The target is a histidine-containing phosphotransfer protein from Fagaceae.

Target sequence: MASSSLQQQIASMRQSLFDEGIIDRDRFIQLETMTNPDFVNIVIEAYFKDSPKAINDIENALEANPLNVTELDRCLHIFKDGNDCIGASKVITEINNIKFFCYDKDMERSKSRAALVTMQQEYIILKSKLEAYLALLRQAALAPVSMSNTNPPGQGSANGND

Starting binder sequence: SAKEEAKELVRQAQKALEIFKELLDEFDSTPPGDKKEAKDLIKIAAKAAKVIIRQARELFDNGLDDPELLEELEEAEELFKEYKKEEKKIMN

Every structure and every effect on binding described here is computed rather than measured.

## Mutant 1

The binder receives Glu5→Asp, Lys47→Arg and Ala48→His. Glu5, on helix 1, only grazes the target's Lys49. On helix 2, Lys47 lies against the target's Asp81 and Cys85, and Ala48 against its Val43.

Predicted affinity is much lower, and the starting design remains the current lead. No reliable bound structure emerges. A histidine ring may not fit where alanine sat, but the mutations cannot be judged separately.

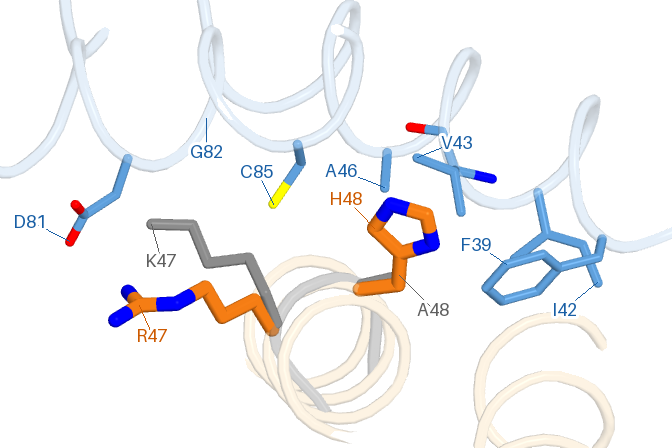
Lys47→Arg and Ala48→His overlaid on the earlier pose near target Val43, Asp81 and Cys85, with old side chains gray, new ones orange and target residues blue. Throughout, dashed lines are the polar contacts of just the one model drawn; the discussion ignores those that don't recur across predictions.

## Mutant 2

Glu58→Tyr replaces a helix 2 residue that has no steady contact with the target.

The mutant is predicted to bind more weakly and is set aside. The tyrosine rests on the target's Lys53, and the binder's Lys47 gains a salt bridge to target Asp84, while its Ile44 loses target Cys85. Added contacts need not add up to a better interface.

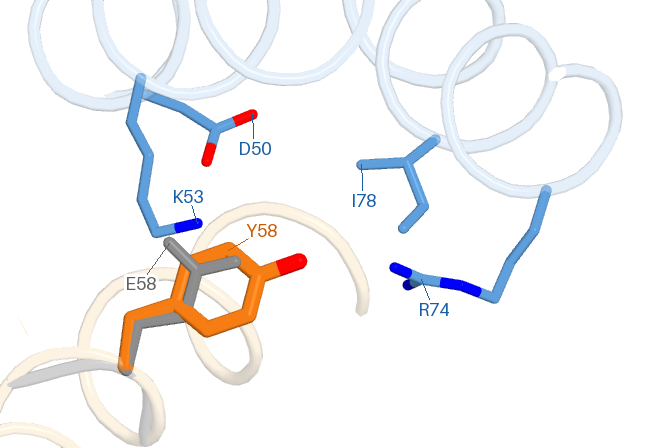
Glu58→Tyr near target Asp50 and Lys53, with the old binder overlaid on the new pose.

## Mutant 3

Leu41→Phe alters a helix 2 residue that sits against the target's Gln30 and Met34.

This mutation is computed to be unfavorable and is dropped. Phenylalanine keeps Met34 but not Gln30. The binder's Leu23 also loses Met34, and its Ile44 loses target Leu31. The rigid ring probably suits this surface less well than an aliphatic chain and disturbs the neighboring packing.

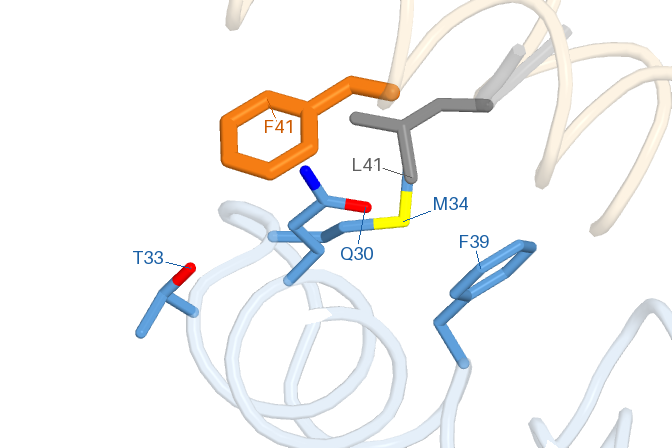
Leu41→Phe with target Gln30, Thr33, Met34 and Phe39.

## Mutant 4

Gln12→Asn, Asp40→Ser and Ile44→Trp are combined. Gln12, on helix 1, hydrogen-bonds to the target's Glu45. On helix 2, Asp40 brushes target Arg27, while Ile44 nestles among Arg27, Leu31, Phe39, Val43 and Cys85.

Predicted affinity falls, so the current lead stands. Asn12 touches target Ile42 instead, and Ser40 stays peripheral. Trp44 hydrogen-bonds to the backbone of Cys85 but gives up Val43, and the salt bridge from binder Lys15 to target Asp38 disappears. The bulky indole may shift the binder, though its effect is not isolated.

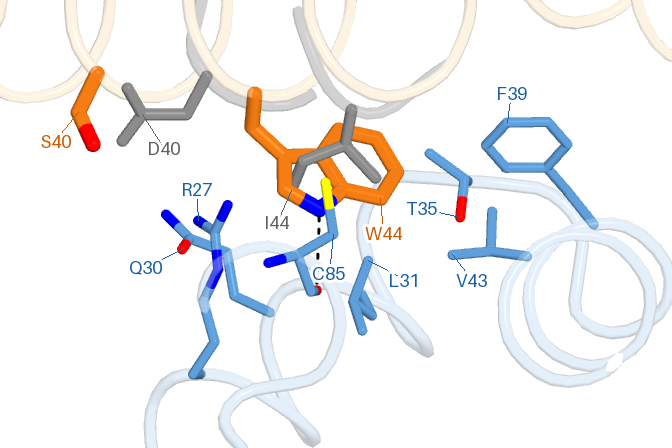
Ile44→Trp and Asp40→Ser with target Arg27, Leu31, Phe39, Val43 and Cys85.

## Mutant 5

Lys47→Pro changes the binder residue lying against the target's Asp81 and Cys85.

Weaker binding is predicted, and lysine stays. Proline touches the same residues, but the binder's Ile44 and Ala45 both lose target Phe39. Proline lacks a backbone NH and may distort helix 2; it also removes a positive charge beside an acidic patch.

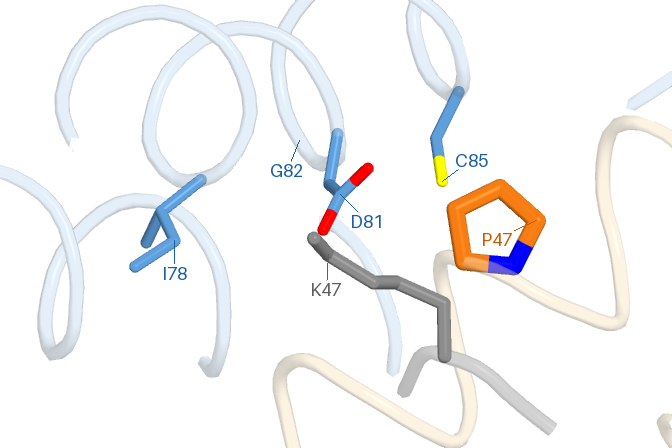
Lys47→Pro with target Ile78, Asp81, Gly82 and Cys85.

## Mutant 6

Glu37→Lys, Leu41→Ser and Ile44→Trp all fall on helix 2. Glu37 contacts the target's Gln30, Leu41 its Gln30 and Met34, and Ile44 the largely hydrophobic patch around its Leu31, Phe39 and Val43.

The combination is computed to be strongly unfavorable and is discarded. Lys37 scarcely reaches Gln30. Ser41 hydrogen-bonds to Gln30 but leaves Met34, and Trp44 again bonds to the target's Cys85 backbone while losing Phe39 and Val43. The hydrogen bonds probably fail to repay the lost nonpolar packing.

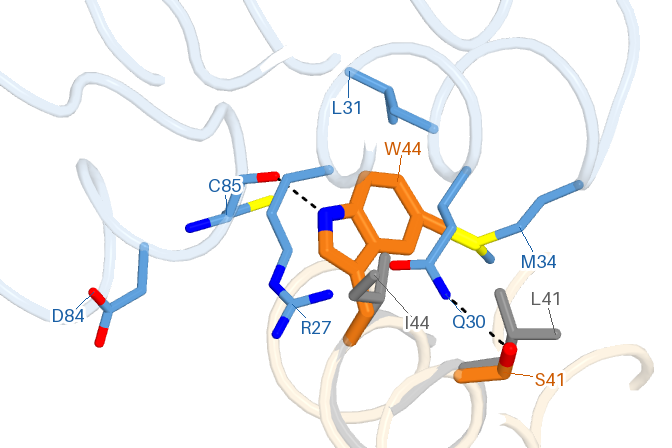
Ile44→Trp and Leu41→Ser near target Gln30, Leu31, Met34 and Cys85, with the old binder overlaid on the new pose.

## Mutant 7

Gln12→Lys replaces the binder's hydrogen-bond partner for target Glu45.

Predicted affinity is essentially unchanged, and the mutation is not adopted. Lysine forms a salt bridge with Glu45. Charged groups pay to shed water when they pair, which may leave this bridge worth little more than the hydrogen bond.

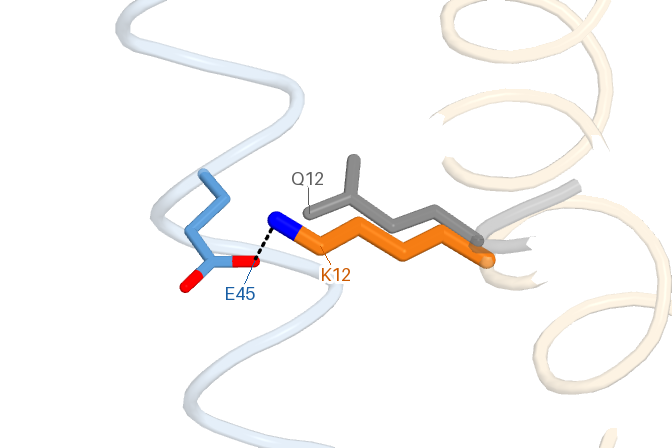
Lys replacing Gln12 beside target Glu45.

## Mutant 8

Val51→Met lengthens a helix 2 side chain that touches the target's Ala46 and Asp50.

The mutant is predicted to bind much more tightly and becomes the current lead. Methionine retains both contacts and extends to target Tyr47. The binder's Lys47 now forms salt bridges with target Asp81 and Asp84, and its Ala48 meets target Phe39. The flexible, nonpolar chain probably fills space that valine could not reach and helps seat the helix. Methionine also favors helical structure more than valine does.

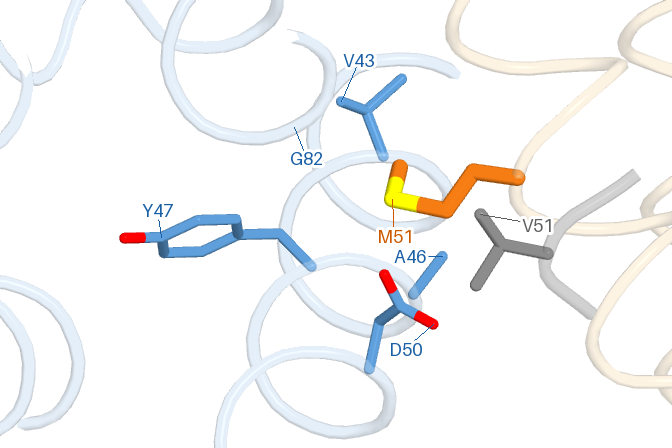
Val51→Met with target Val43, Ala46, Tyr47, Asp50 and Gly82.

## Mutant 9

This mutant carries Leu41→Phe, Ile44→Val and Met51→Arg. In the current lead, Leu41 touches the target's Gln30 and Met34, Ile44 its Arg27 and Met34, and Met51 its Ala46, Tyr47 and Asp50.

Predicted affinity drops sharply, and none of these is kept. Phe41 spreads to target Arg27 and Leu31, and Val44 shifts to Phe39 and Cys85. Arg51 forms a salt bridge with Asp50 but loses Tyr47, while binder Lys47 loses target Asp84. A charge may be a poor substitute for methionine's packing, although Leu41→Phe was already unfavorable alone.

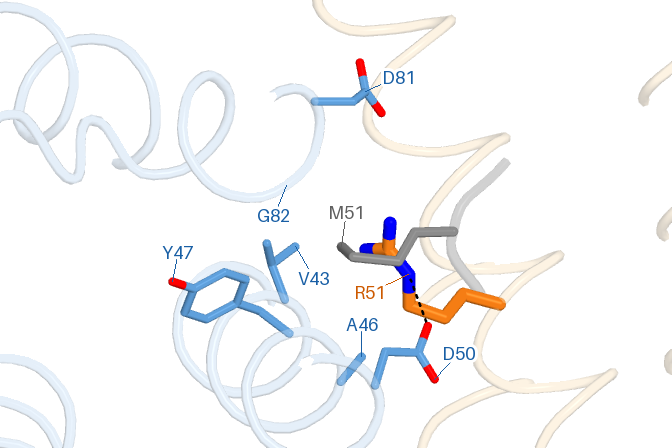
Met51→Arg with target Ala46, Tyr47, Asp50 and Asp81.

## Mutant 10

Lys47→Arg is made by itself. The binder's lysine lies against target Asp81 and Cys85 and forms salt bridges with Asp81 and Asp84.

The exchange is computed to be unfavorable, leaving the current lead in place. Arginine loses those contacts and sits close to the target's Arg27. Although the charge is conserved, the longer side chain seems to deliver it to a repulsive neighbor.

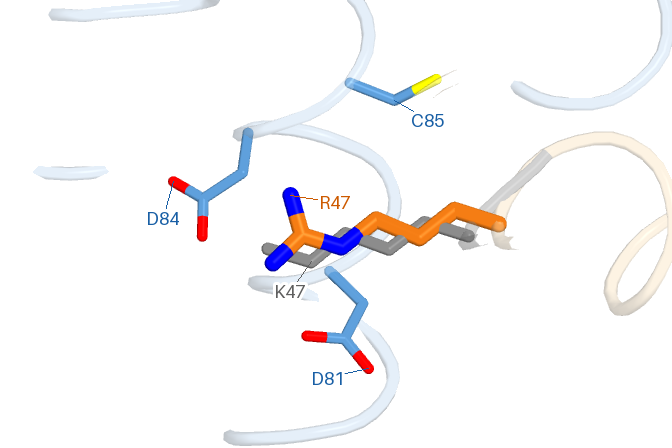
Lys47→Arg with target Asp81, Asp84 and Cys85.

## Mutant 11

Leu9→Gln and Glu22→His on helix 1 accompany Met51→His. Leu9 grazes the target's Lys49, Glu22 hydrogen-bonds to its Thr35, and Met51 lies against its Ala46, Tyr47 and Asp50.

Much weaker binding is predicted, and the mutant is abandoned. Gln9 remains marginal, and His22 loses the hydrogen bond. His51 keeps methionine's partners and adds a hydrogen bond to the Ala46 backbone, so the contacts do not readily explain so large a loss. A polar ring may suit this site poorly, but the other mutations could contribute.

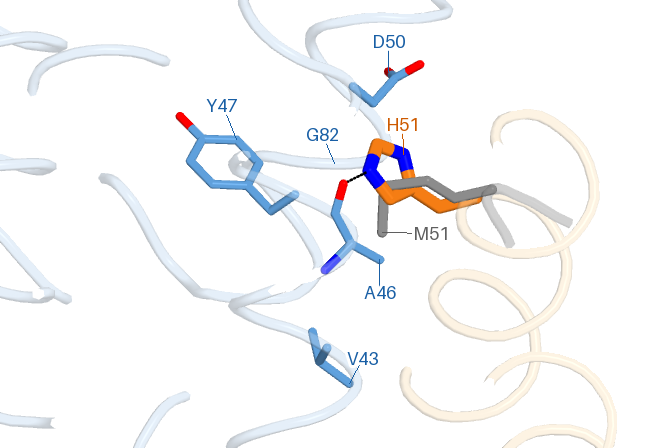
Met51→His with target Val43, Ala46, Tyr47 and Asp50.

## Mutant 12

Leu41→Met returns to the binder position facing target Gln30 and Met34.

Predicted affinity is higher, and this mutant takes over as the current lead, carrying Met41 and Met51. The new methionine has the same partners as leucine, and the binder's Ile19 now also reaches Met34. A flexible aliphatic chain may conform to this surface in a way that phenylalanine could not.

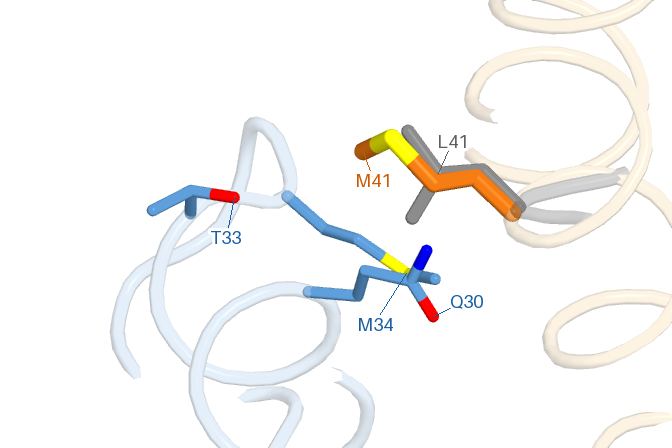
Leu41→Met with target Gln30, Thr33 and Met34.

## Mutant 13

Lys47→Arg is now tested alongside Met41. The binder's lysine still forms salt bridges with target Asp81 and Asp84.

The mutant is predicted to bind more weakly, so lysine is retained. Arginine once more gives up the aspartates and approaches the target's Arg27. The repeated result suggests that side-chain geometry matters here as well as charge.

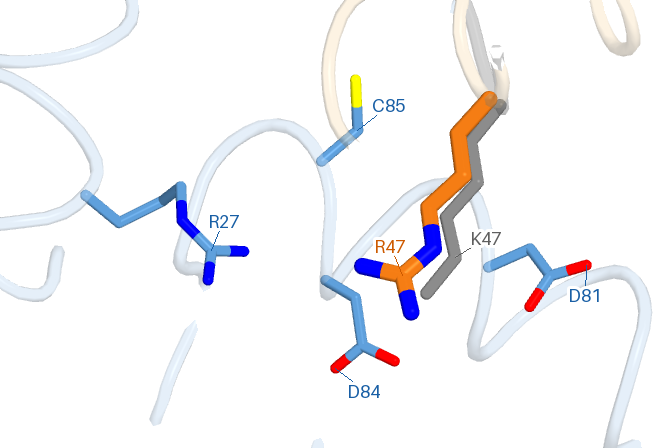
Lys47→Arg with target Arg27, Asp81, Asp84 and Cys85.

## Mutant 14

Gln12→Asn, Met41→Ile and Gln55→Met are introduced together. In the current lead, Gln12 rests on the target's Ile42, and Met41 on its Gln30 and Met34. Gln55, on helix 2, hydrogen-bonds to the backbone of target Ala46 and touches Lys49 and Asp50.

The set is computed to be favorable, and the mutant becomes the current lead. Asn12 stays on Ile42, while Ile41 adds target Leu31 and Thr35 to methionine's contacts. Met55 trades the hydrogen bond for packing against Ala46 and keeps Lys49 and Asp50. Broader nonpolar contact plausibly outweighs the lost hydrogen bonds, including that from binder Glu22 to Thr35, but no single mutation can be credited.

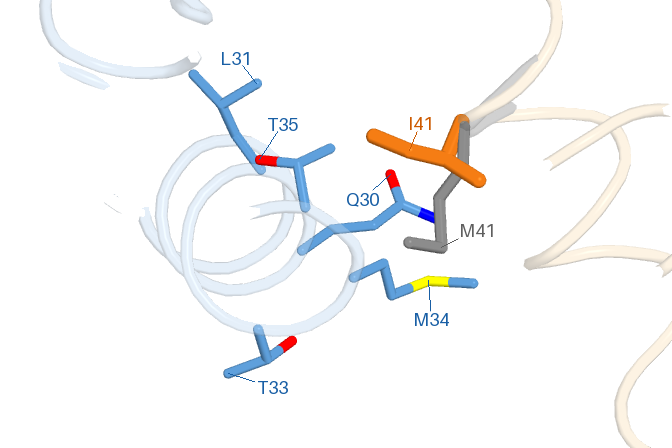
Met41→Ile with target Gln30, Leu31, Met34 and Thr35.

## Mutant 15

Ile52→Arg replaces a helix 2 residue that sits against the target's Ala46.

Predicted affinity is far lower, and isoleucine stays. The complex can no longer be modelled with confidence. A long, charged side chain is probably hard to accommodate against the small, nonpolar alanine.

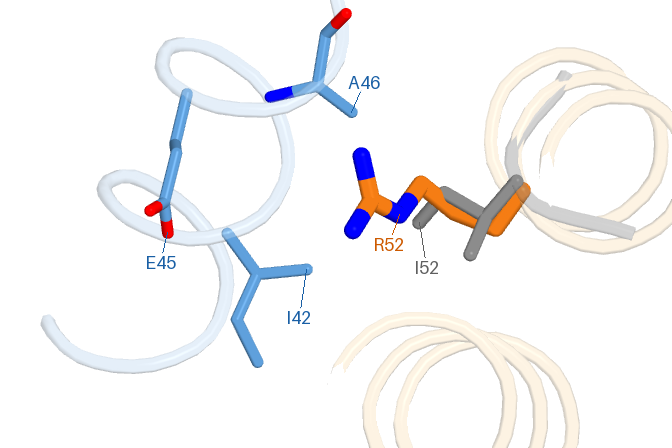
Ile52→Arg overlaid on the earlier pose near target Ile42, Glu45 and Ala46.

## Mutant 16

Asp40→Asn removes the charge from a binder residue that only skims target Gln30.

The mutation is computed to be roughly neutral and is not carried forward. Asparagine is just as peripheral, which probably explains why the charge matters so little.

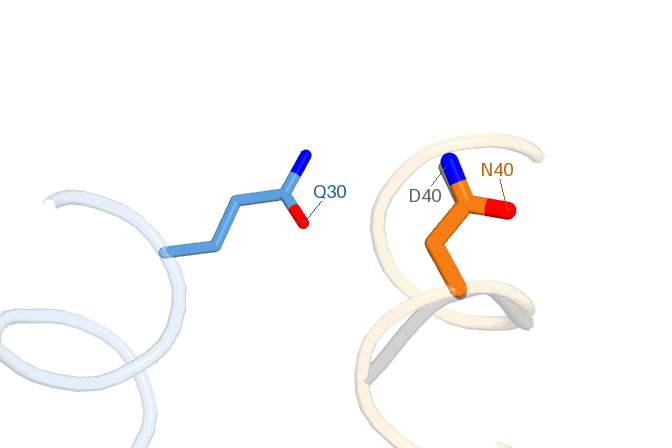
Asp40→Asn beside target Gln30.

## What the target wants from a binder

The best design overall is mutant 14, which differs from the start by Gln12→Asn, Leu41→Ile, Val51→Met and Gln55→Met. It is predicted to bind much more tightly than the starting design, with a confidently modelled interface.

Final binder sequence: SAKEEAKELVRNAQKALEIFKELLDEFDSTPPGDKKEAKDIIKIAAKAAKMIIRMARELFDNGLDDPELLEELEEAEELFKEYKKEEKKIMN

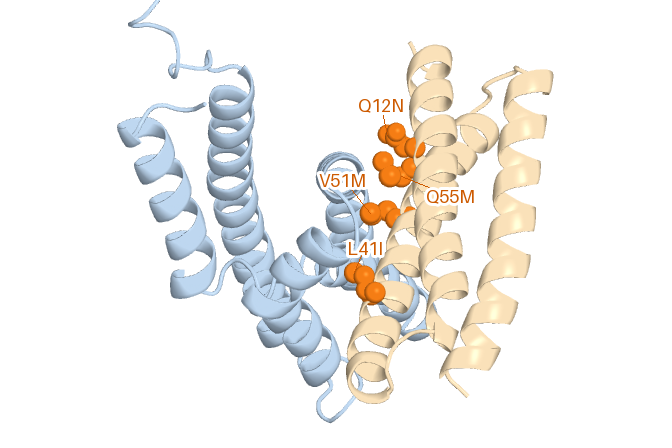
The final complex, with the target pale blue, the binder pale orange and side chains that differ from the start as orange spheres.

The predictions favor a mainly aliphatic face on binder helix 2. The clearest gain comes from methionine at position 51, reaching the target's Ala46 and Tyr47. Position 41 favors a nonaromatic, hydrophobic side chain against target Gln30 and Met34: methionine helps alone, and isoleucine helps in combination with Asn12 and Met55. The binder's Ile44 near target Cys85, small Ala48 against Phe39 and Val43, and Ile52 and Met55 against Ala46 complete this face. Helix 1 supports it with Ala16 and Ile19 on target Phe39.

Among the charged contacts, the predictions favor lysine at binder position 47, paired with target Asp81 and Asp84. The final model also pairs binder Lys15 with target Asp38, Arg54 with Asp50, and Glu58 with Lys53. Positions 12 and 40 tolerate the polar substitutions tested singly.

The predictions argue against arginine or proline at 47, phenylalanine at 41, arginine at 52 and tyrosine at 58. Serine at 41, tryptophan or valine at 44, histidine at 48, and arginine or histidine at 51 appear only in unfavorable combinations, so the case against each is less certain. Overall, the models favor well-fitted nonpolar packing over an extra hydrogen bond or salt bridge gained at its expense.